Substitutions in a minibinder against a bacterial tRNA nucleotidyltransferase

The target is a bacterial tRNA nucleotidyltransferase, possibly just one domain of it, and the binder is a helical miniprotein of 83 residues.

Target sequence: MIASDVVAFYDRCEATGIWIDGGWSVDALLGEETRPHADLDIAIETRHLPVLHQLLEADGYALVPRDDTTDWNFVLGDTHGRRIDIHAFVFNETGAGILGPPENNHAYPPGSLTGRGKILNREVRCIAPEHLVRFHIGYEPRETDRHDVKLLCERFNIPPPAEYL

Starting binder sequence: NDADYAKFYRGFAKYWRQEGDPVIARFYALLAKLYADGRSSESDFAEARRLADELIERSRGDLEFELFLNLRERIDRRRAAQQ

Backbone model:
């Protein structure tokens, strides 16, 4: 996906209340496309997911079969090779966005869904910088992870996590 | 495809059951059944349509209004195609 694809998607689906996540959230916070992105990660409240699904179905998107597909995390793809990785969550009383069964402890932490970024000239909602850095922890970093964390930490004056030292 | 729709509707039914809204939960459970069955009963179509009508009325002025209108149309088209 390229930056113009992301802008078109955001304009199409903004009414459902979405946030840009993942690699495009990094570039949105930096205000420029810093690397190629295969897909677009988004967050949405579960209650609005049926509307989003209907909008994307009308645009020719369909479920991309994957071994890790769940009701709250799945990929929709179109015939042009565009891929949308959907993260559906439910806000709890603390302001955390709970992903899937609460007992799994997977969540957008309180305050993480407050980022504001820009893709081309389009302002978008995204992940807050400090939280986005923390989202890169807990697994062996890939080259793209090292790229993203370095740029975020430099731009936002965030101490790099130990895994990235 | 029909299997993917059945899966999505099953997930939506589970969510709304947990939220304690029995009307919308039953509606999505029935949609899931319509898409999973090779041939649906007339009583299933009639019940799905009745629930769609209720949800359309409940959702006037909400984001979901157009969604429920489109789902009712989909139910009607599926019912007609089976005859």

The site centres on a helical stretch of the target running from Thr46 to Glu57. Nearby are the strand residues Phe74, Leu76 and Val90, the loop residues Leu63 and Thr69 to Asp71, and Ala15 and Thr16 on another helix. The binder meets this surface mainly with helices 1 and 4. Both chains have a leucine at position 63, so I always say whose is meant.

Every structure and binding change described here is a computational prediction, not an experimental observation. Each round makes a substitution in the baseline, the best design so far, and compares the variant with it.

1. With aspartate in place of the binder's Tyr28, predicted binding is greatly impaired. In the baseline this tyrosine reaches from helix 2 to rest against the target's Pro50, a common pairing of an aromatic face with a proline ring. The variant has no reliable docked arrangement, so its contacts cannot be read. Aspartate is short and charged, and probably makes a poor cover for proline, though it could also disturb the binder's own packing.

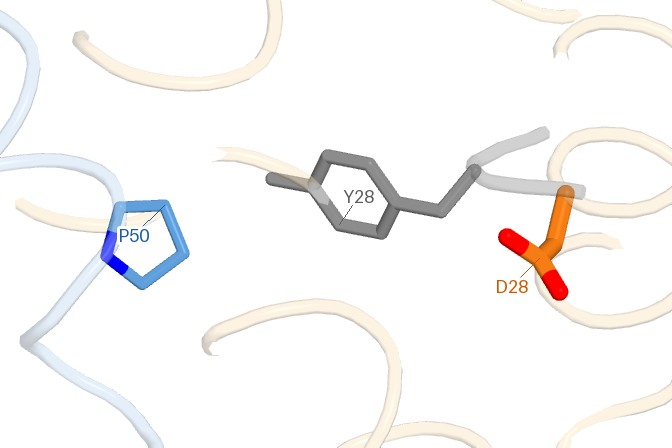
Aspartate in place of Tyr28 near the target's Pro50, with the variant laid onto the earlier design's pose and the old side chain in gray, the new one in orange and target residues in blue. Each close-up shows one of several predicted models, with close polar atoms joined by dashes; the description keeps to bonds found in a majority of the models.

2. For tyrosine in place of the binder's Asp4, the computed verdict is an equivalent binder. The aspartate, early in helix 1, lies against the target's Leu63. Tyrosine keeps that contact and also reaches the target's His53, packing against it and forming a hydrogen bond. Elsewhere, the binder's Phe12 picks up the target's Thr46, while its Tyr28 comes away from the target's Pro50. The gains and the loss may cancel, or this position may simply contribute little. Asp4 stays.

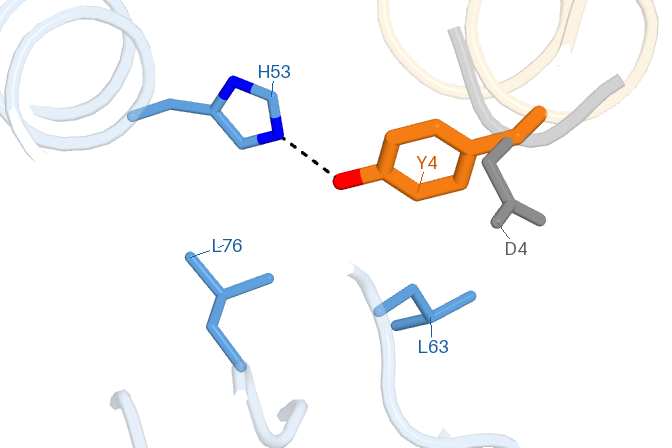
Tyrosine in place of Asp4, with the target's His53, Leu63 and Leu76.

3. Against the baseline, asparagine in place of the binder's Leu67 is predicted to give a much poorer binder. The leucine projects from helix 4 onto the target's Pro50, Val51 and Gln54, a largely nonpolar patch along the central helix. With asparagine, the complex cannot be modelled with confidence. The two side chains are similar in size, so the likely trouble is polarity: an amide gives up water on burial, and proline and valine side chains offer no hydrogen bonds in return.

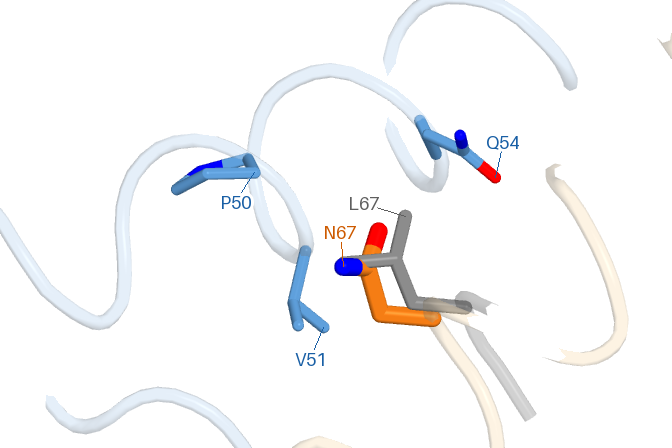
Asparagine in place of Leu67, with the target's Pro50, Val51 and Gln54.

4. Next to the baseline, the variant with glutamate in place of the binder's Phe8 is expected to bind far worse. The phenylalanine, on helix 1, nestles among the target's His53, Leu63 and Phe74, where its ring meets both aromatic and aliphatic surface. No convincing binding mode emerges for the variant. I infer that removing the ring and putting a carboxylate in such greasy surroundings is too costly.

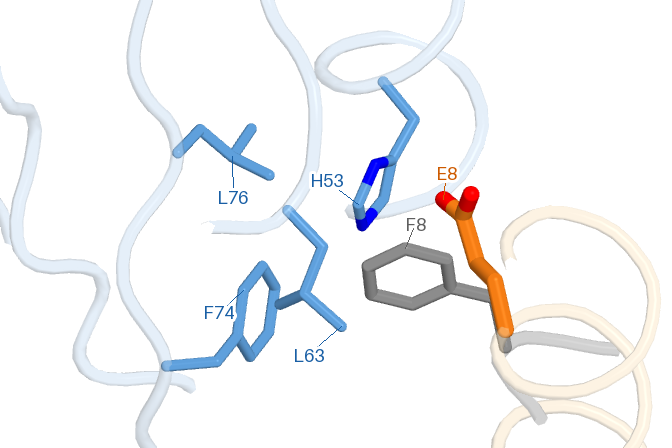
Glutamate in place of Phe8, with the target's His53, Leu63, Phe74 and Leu76.

5. This round puts phenylalanine in place of the binder's Leu63, and the predicted result is a steep decline in binding. This leucine sits in the loop before helix 4 and touches the target's His48 and Val51. The variant's placement on the target is too uncertain to interpret. Since both residues are hydrophobic, shape is the more plausible cause. A broad, rigid ring may not fit where the branched leucine does, either against the target or within the binder's loop.

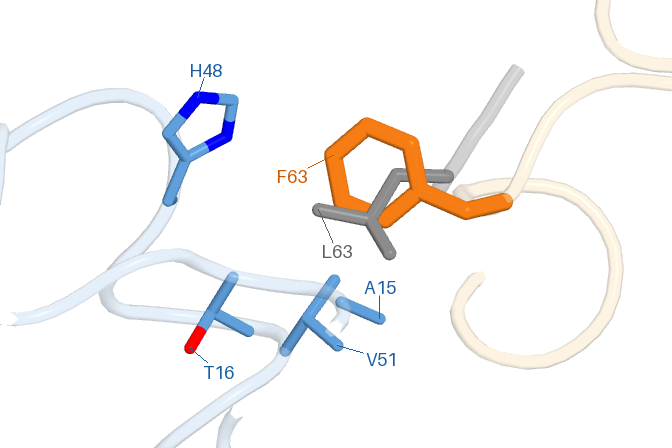
Phenylalanine in place of the binder's Leu63, with the target's Ala15, Thr16, His48 and Val51.

6. With tyrosine in place of the binder's Phe8, modelled binding is impaired. The new ring still lies against the target's His53, now with a hydrogen bond, and touches Leu49, but it leaves the target's Leu63 and Phe74. The binder's Tyr5 also loses its packing on the target's His53 and its Tyr28 loses Pro50, while its Phe12 gains Thr46. The pocket seems to accommodate the added hydroxyl poorly, and the hydrogen bond does not make up for it.

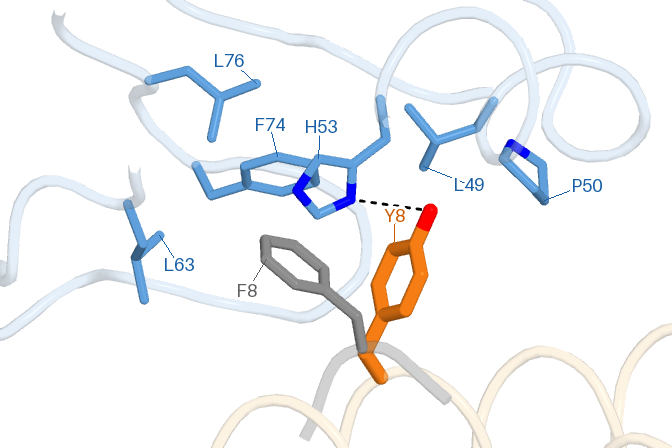
Tyrosine in place of Phe8, with target residues including Leu49, His53, Leu63 and Phe74.

7. For alanine in place of the binder's Ile24, the computed verdict is an improved binder. Neither residue makes a lasting contact with the target from this position on helix 2, so contacts do not explain the gain. Alanine is smaller and favors helix formation more than isoleucine, and it might let the binder's helices settle differently, but that is conjecture. Ala24 is carried forward into the new baseline.

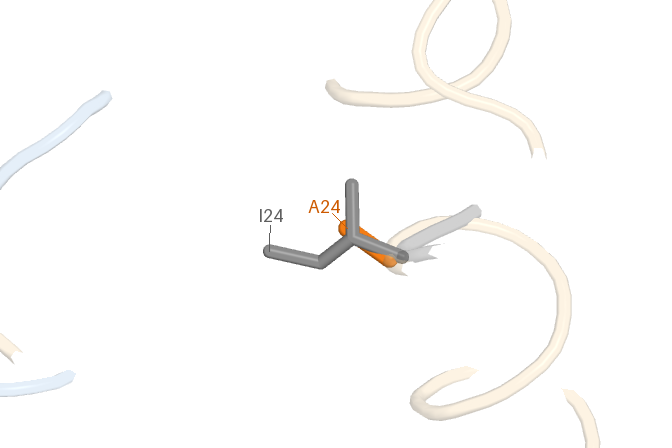
Alanine in place of Ile24, with no target residue close enough to be drawn.

8. Against this baseline, leucine in place of the binder's Phe8 is predicted to give a poorer binder. The phenylalanine now touches the target's Leu76 as well as His53, Leu63 and Phe74, whereas leucine retains only His53. Being hydrophobic is apparently not sufficient here. The pocket seems to need the reach and flat face of the phenyl ring to engage all its walls.

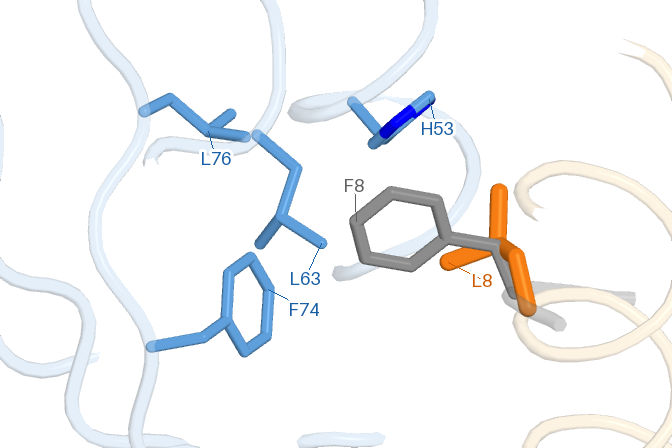
Leucine in place of Phe8, with the target's His53, Leu63, Phe74 and Leu76.

9. Next to the baseline, the variant with glutamine in place of the binder's Leu67 is expected to bind far worse. The leucine covers the target's Pro50, Val51 and Gln54, and once again its replacement leaves no trustworthy model of the complex. Glutamine is longer than asparagine and better suited to a helix, yet it fares as badly. That strengthens the inference that this patch wants a nonpolar side chain.

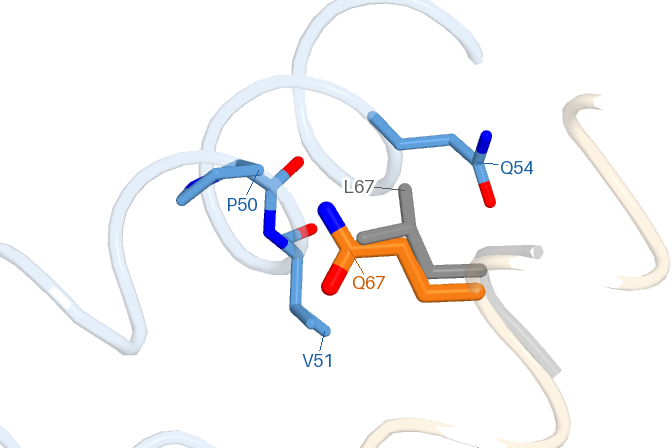
Glutamine in place of Leu67, laid onto the earlier design's pose, with the target's Pro50, Val51 and Gln54.

10. Here the substitution is arginine in place of the binder's Glu66, and the predicted result is a large drop in binding. The glutamate, on helix 4, only grazes the target's Gln54, yet the variant cannot be docked with any certainty. So slight a contact does not account for the loss. Reversing the charge may upset interactions within the binder, or its electrostatic match to the target.

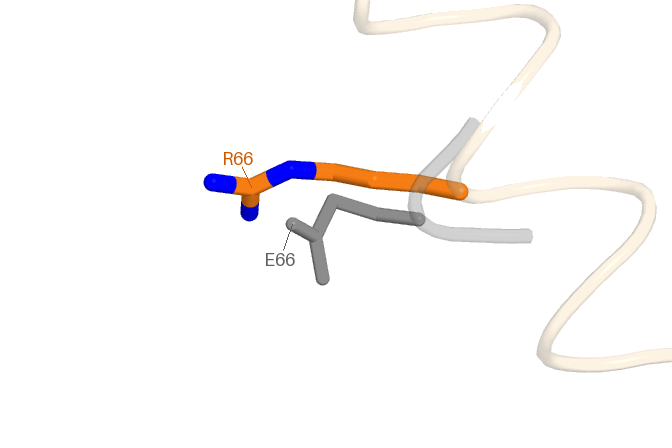
Arginine in place of Glu66, with no target residue close enough to be drawn.

11. With leucine in place of the binder's Arg74, modelled binding is essentially unchanged. The arginine, farther along helix 4, forms a salt bridge with the target's Glu57, while leucine makes no persistent contact at all. Salt bridges near the rim of an interface often yield little net benefit, because water solvates the separated charges well, and that may be the case here. The baseline keeps Arg74.

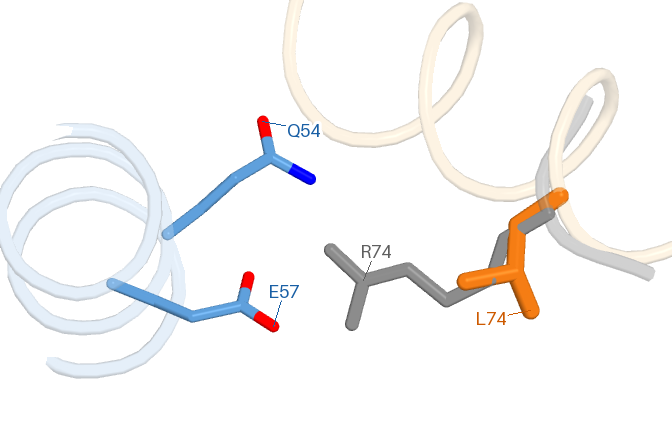
Leucine in place of Arg74, with the target's Gln54 and Glu57.

12. For serine in place of the binder's Asn70, the computed verdict is an equivalent binder. In the baseline, this helix 4 asparagine both packs against the target's Gln54 and hydrogen bonds to it. Serine gives up the packing but preserves a hydrogen bond. A small polar group seems to be enough, although this does not show that the bond itself is needed. Asn70 is retained.

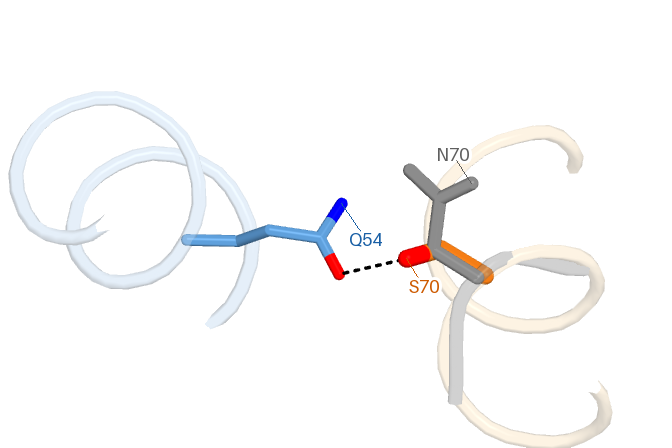
Serine in place of Asn70, with the target's Gln54.

13. Against the baseline, which now carries Ala24, tyrosine in place of the binder's Phe8 is predicted to give a much poorer binder. Tyrosine again packs and hydrogen bonds with the target's His53, but abandons the target's Leu63, Phe74 and Leu76. The binder's Phe12 gains the target's Thr46, its Tyr28 loses Pro50, and its own Leu63 loses the target's Ala15. As in round 6, the hydroxyl appears to shift the fit well beyond its immediate neighbors.

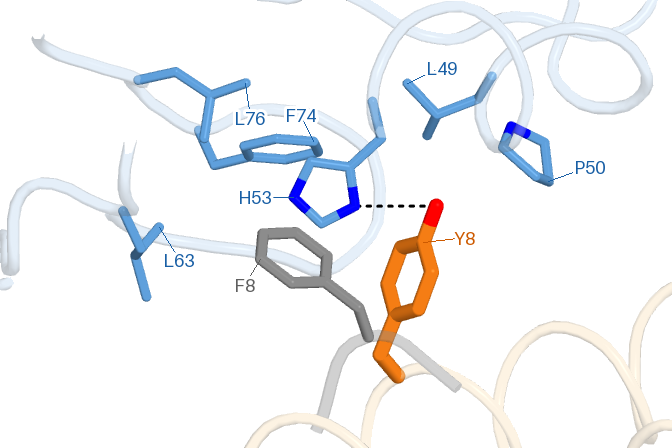
Tyrosine in place of Phe8, with target residues including His53, Leu63, Phe74 and Leu76.

14. Next to the baseline, the variant with phenylalanine in place of the binder's Lys7 is expected to bind better. The lysine, on helix 1, only brushes the target's Leu63 and Thr69. Phenylalanine settles against both and extends to Thr70 and Asp71, and the binder's Lys14 gains a salt bridge with that same Asp71. The ring probably buries loop surface that the flexible, charged lysine leaves exposed, though its share cannot be separated from that of the salt bridge. Phe7 joins Ala24 in the new baseline.

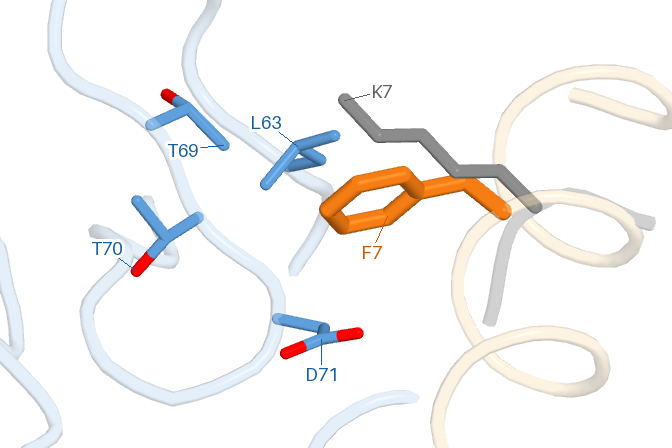
Phenylalanine in place of Lys7, with the target's Leu63, Thr69, Thr70 and Asp71.

15. This round puts tyrosine in place of the binder's Phe8, now beside Phe7, and the predicted result is a decline in binding. This time the ring keeps the packing against the target's His53, Leu63 and Phe74, and adds a hydrogen bond to the backbone of the target's Leu63. Meanwhile the binder's Asn70 loses its hydrogen bond to the target's Gln54. Lost packing at position 8 therefore cannot be the whole explanation for tyrosine's showing. A cost of burying the hydroxyl, incompletely repaid by hydrogen bonding, would fit each background tested.

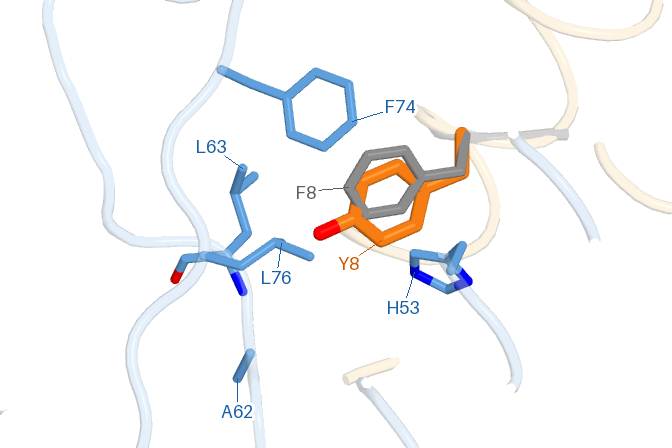
Tyrosine in place of Phe8, with the target's His53, Ala62, Leu63, Phe74 and Leu76.

16. With alanine in place of the binder's Asp4, modelled binding is about the same. Alanine touches the target's Leu63 as the aspartate does, and the binder's Phe8 regains contact with the target's Leu76. Together with round 2, this suggests a permissive position where neither charge nor size matters much. Asp4 remains.

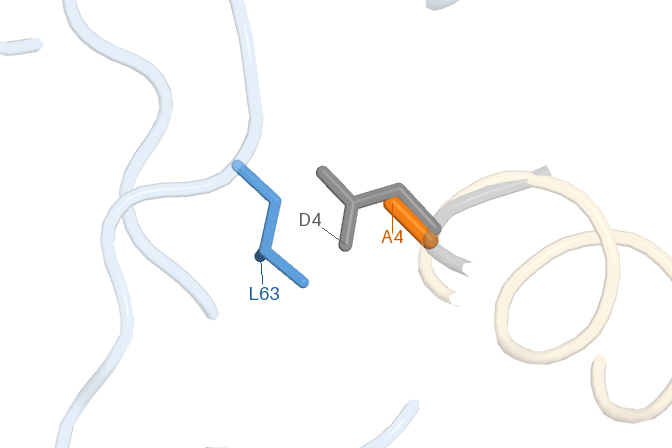
Alanine in place of Asp4, with the target's Leu63.

The best design overall is the one from round 14, with phenylalanine in place of Lys7 and alanine in place of Ile24. It is predicted to bind far better than the starting design, and its interface is modelled with confidence.

Final binder sequence: NDADYAFFYRGFAKYWRQEGDPVAARFYALLAKLYADGRSSESDFAEARRLADELIERSRGDLEFELFLNLRERIDRRRAAQQ

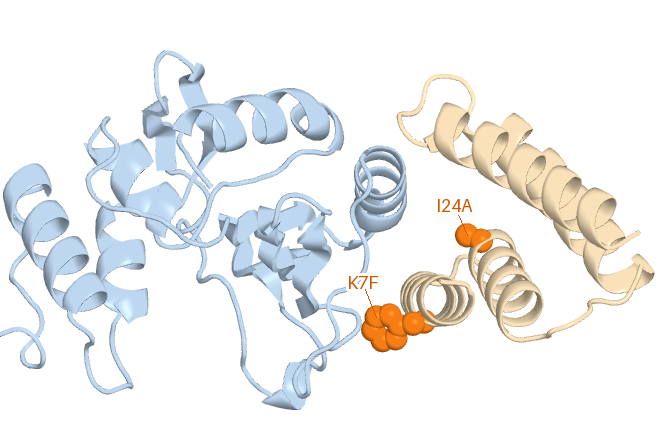
The whole final complex, with the target in pale blue, the binder in pale orange and the side chains that differ from the start as orange spheres.

For this target, the predictions favor a closely fitted nonpolar core. The binder should present phenylalanine at position 8 to the target's His53, Leu63 and Phe74, and leucine at 67 to the target's Pro50, Val51 and Gln54. They also favor keeping the binder's Leu63 against the target's His48 and Val51, and its Tyr28 by the target's Pro50, though each was tested with only one alternative. Phenylalanine at 7 extends the interface onto the target's loop from Thr69 to Asp71. Away from direct packing, alanine at 24 and glutamate at 66 are preferred for reasons that remain unclear.

The binder's Tyr5, Phe12, Lys14, Tyr15, Trp16 and Glu64 also contact the target, but were never varied, so their importance is untested. Positions 4, 70 and 74 tolerate the substitutions tried. The changes to avoid, according to the predictions, are glutamate, leucine or tyrosine at 8, an amide at 67, phenylalanine at 63, aspartate at 28 and arginine at 66. At position 8 especially, an extra hydrogen bond is not expected to make up for the fit of a plain phenyl ring.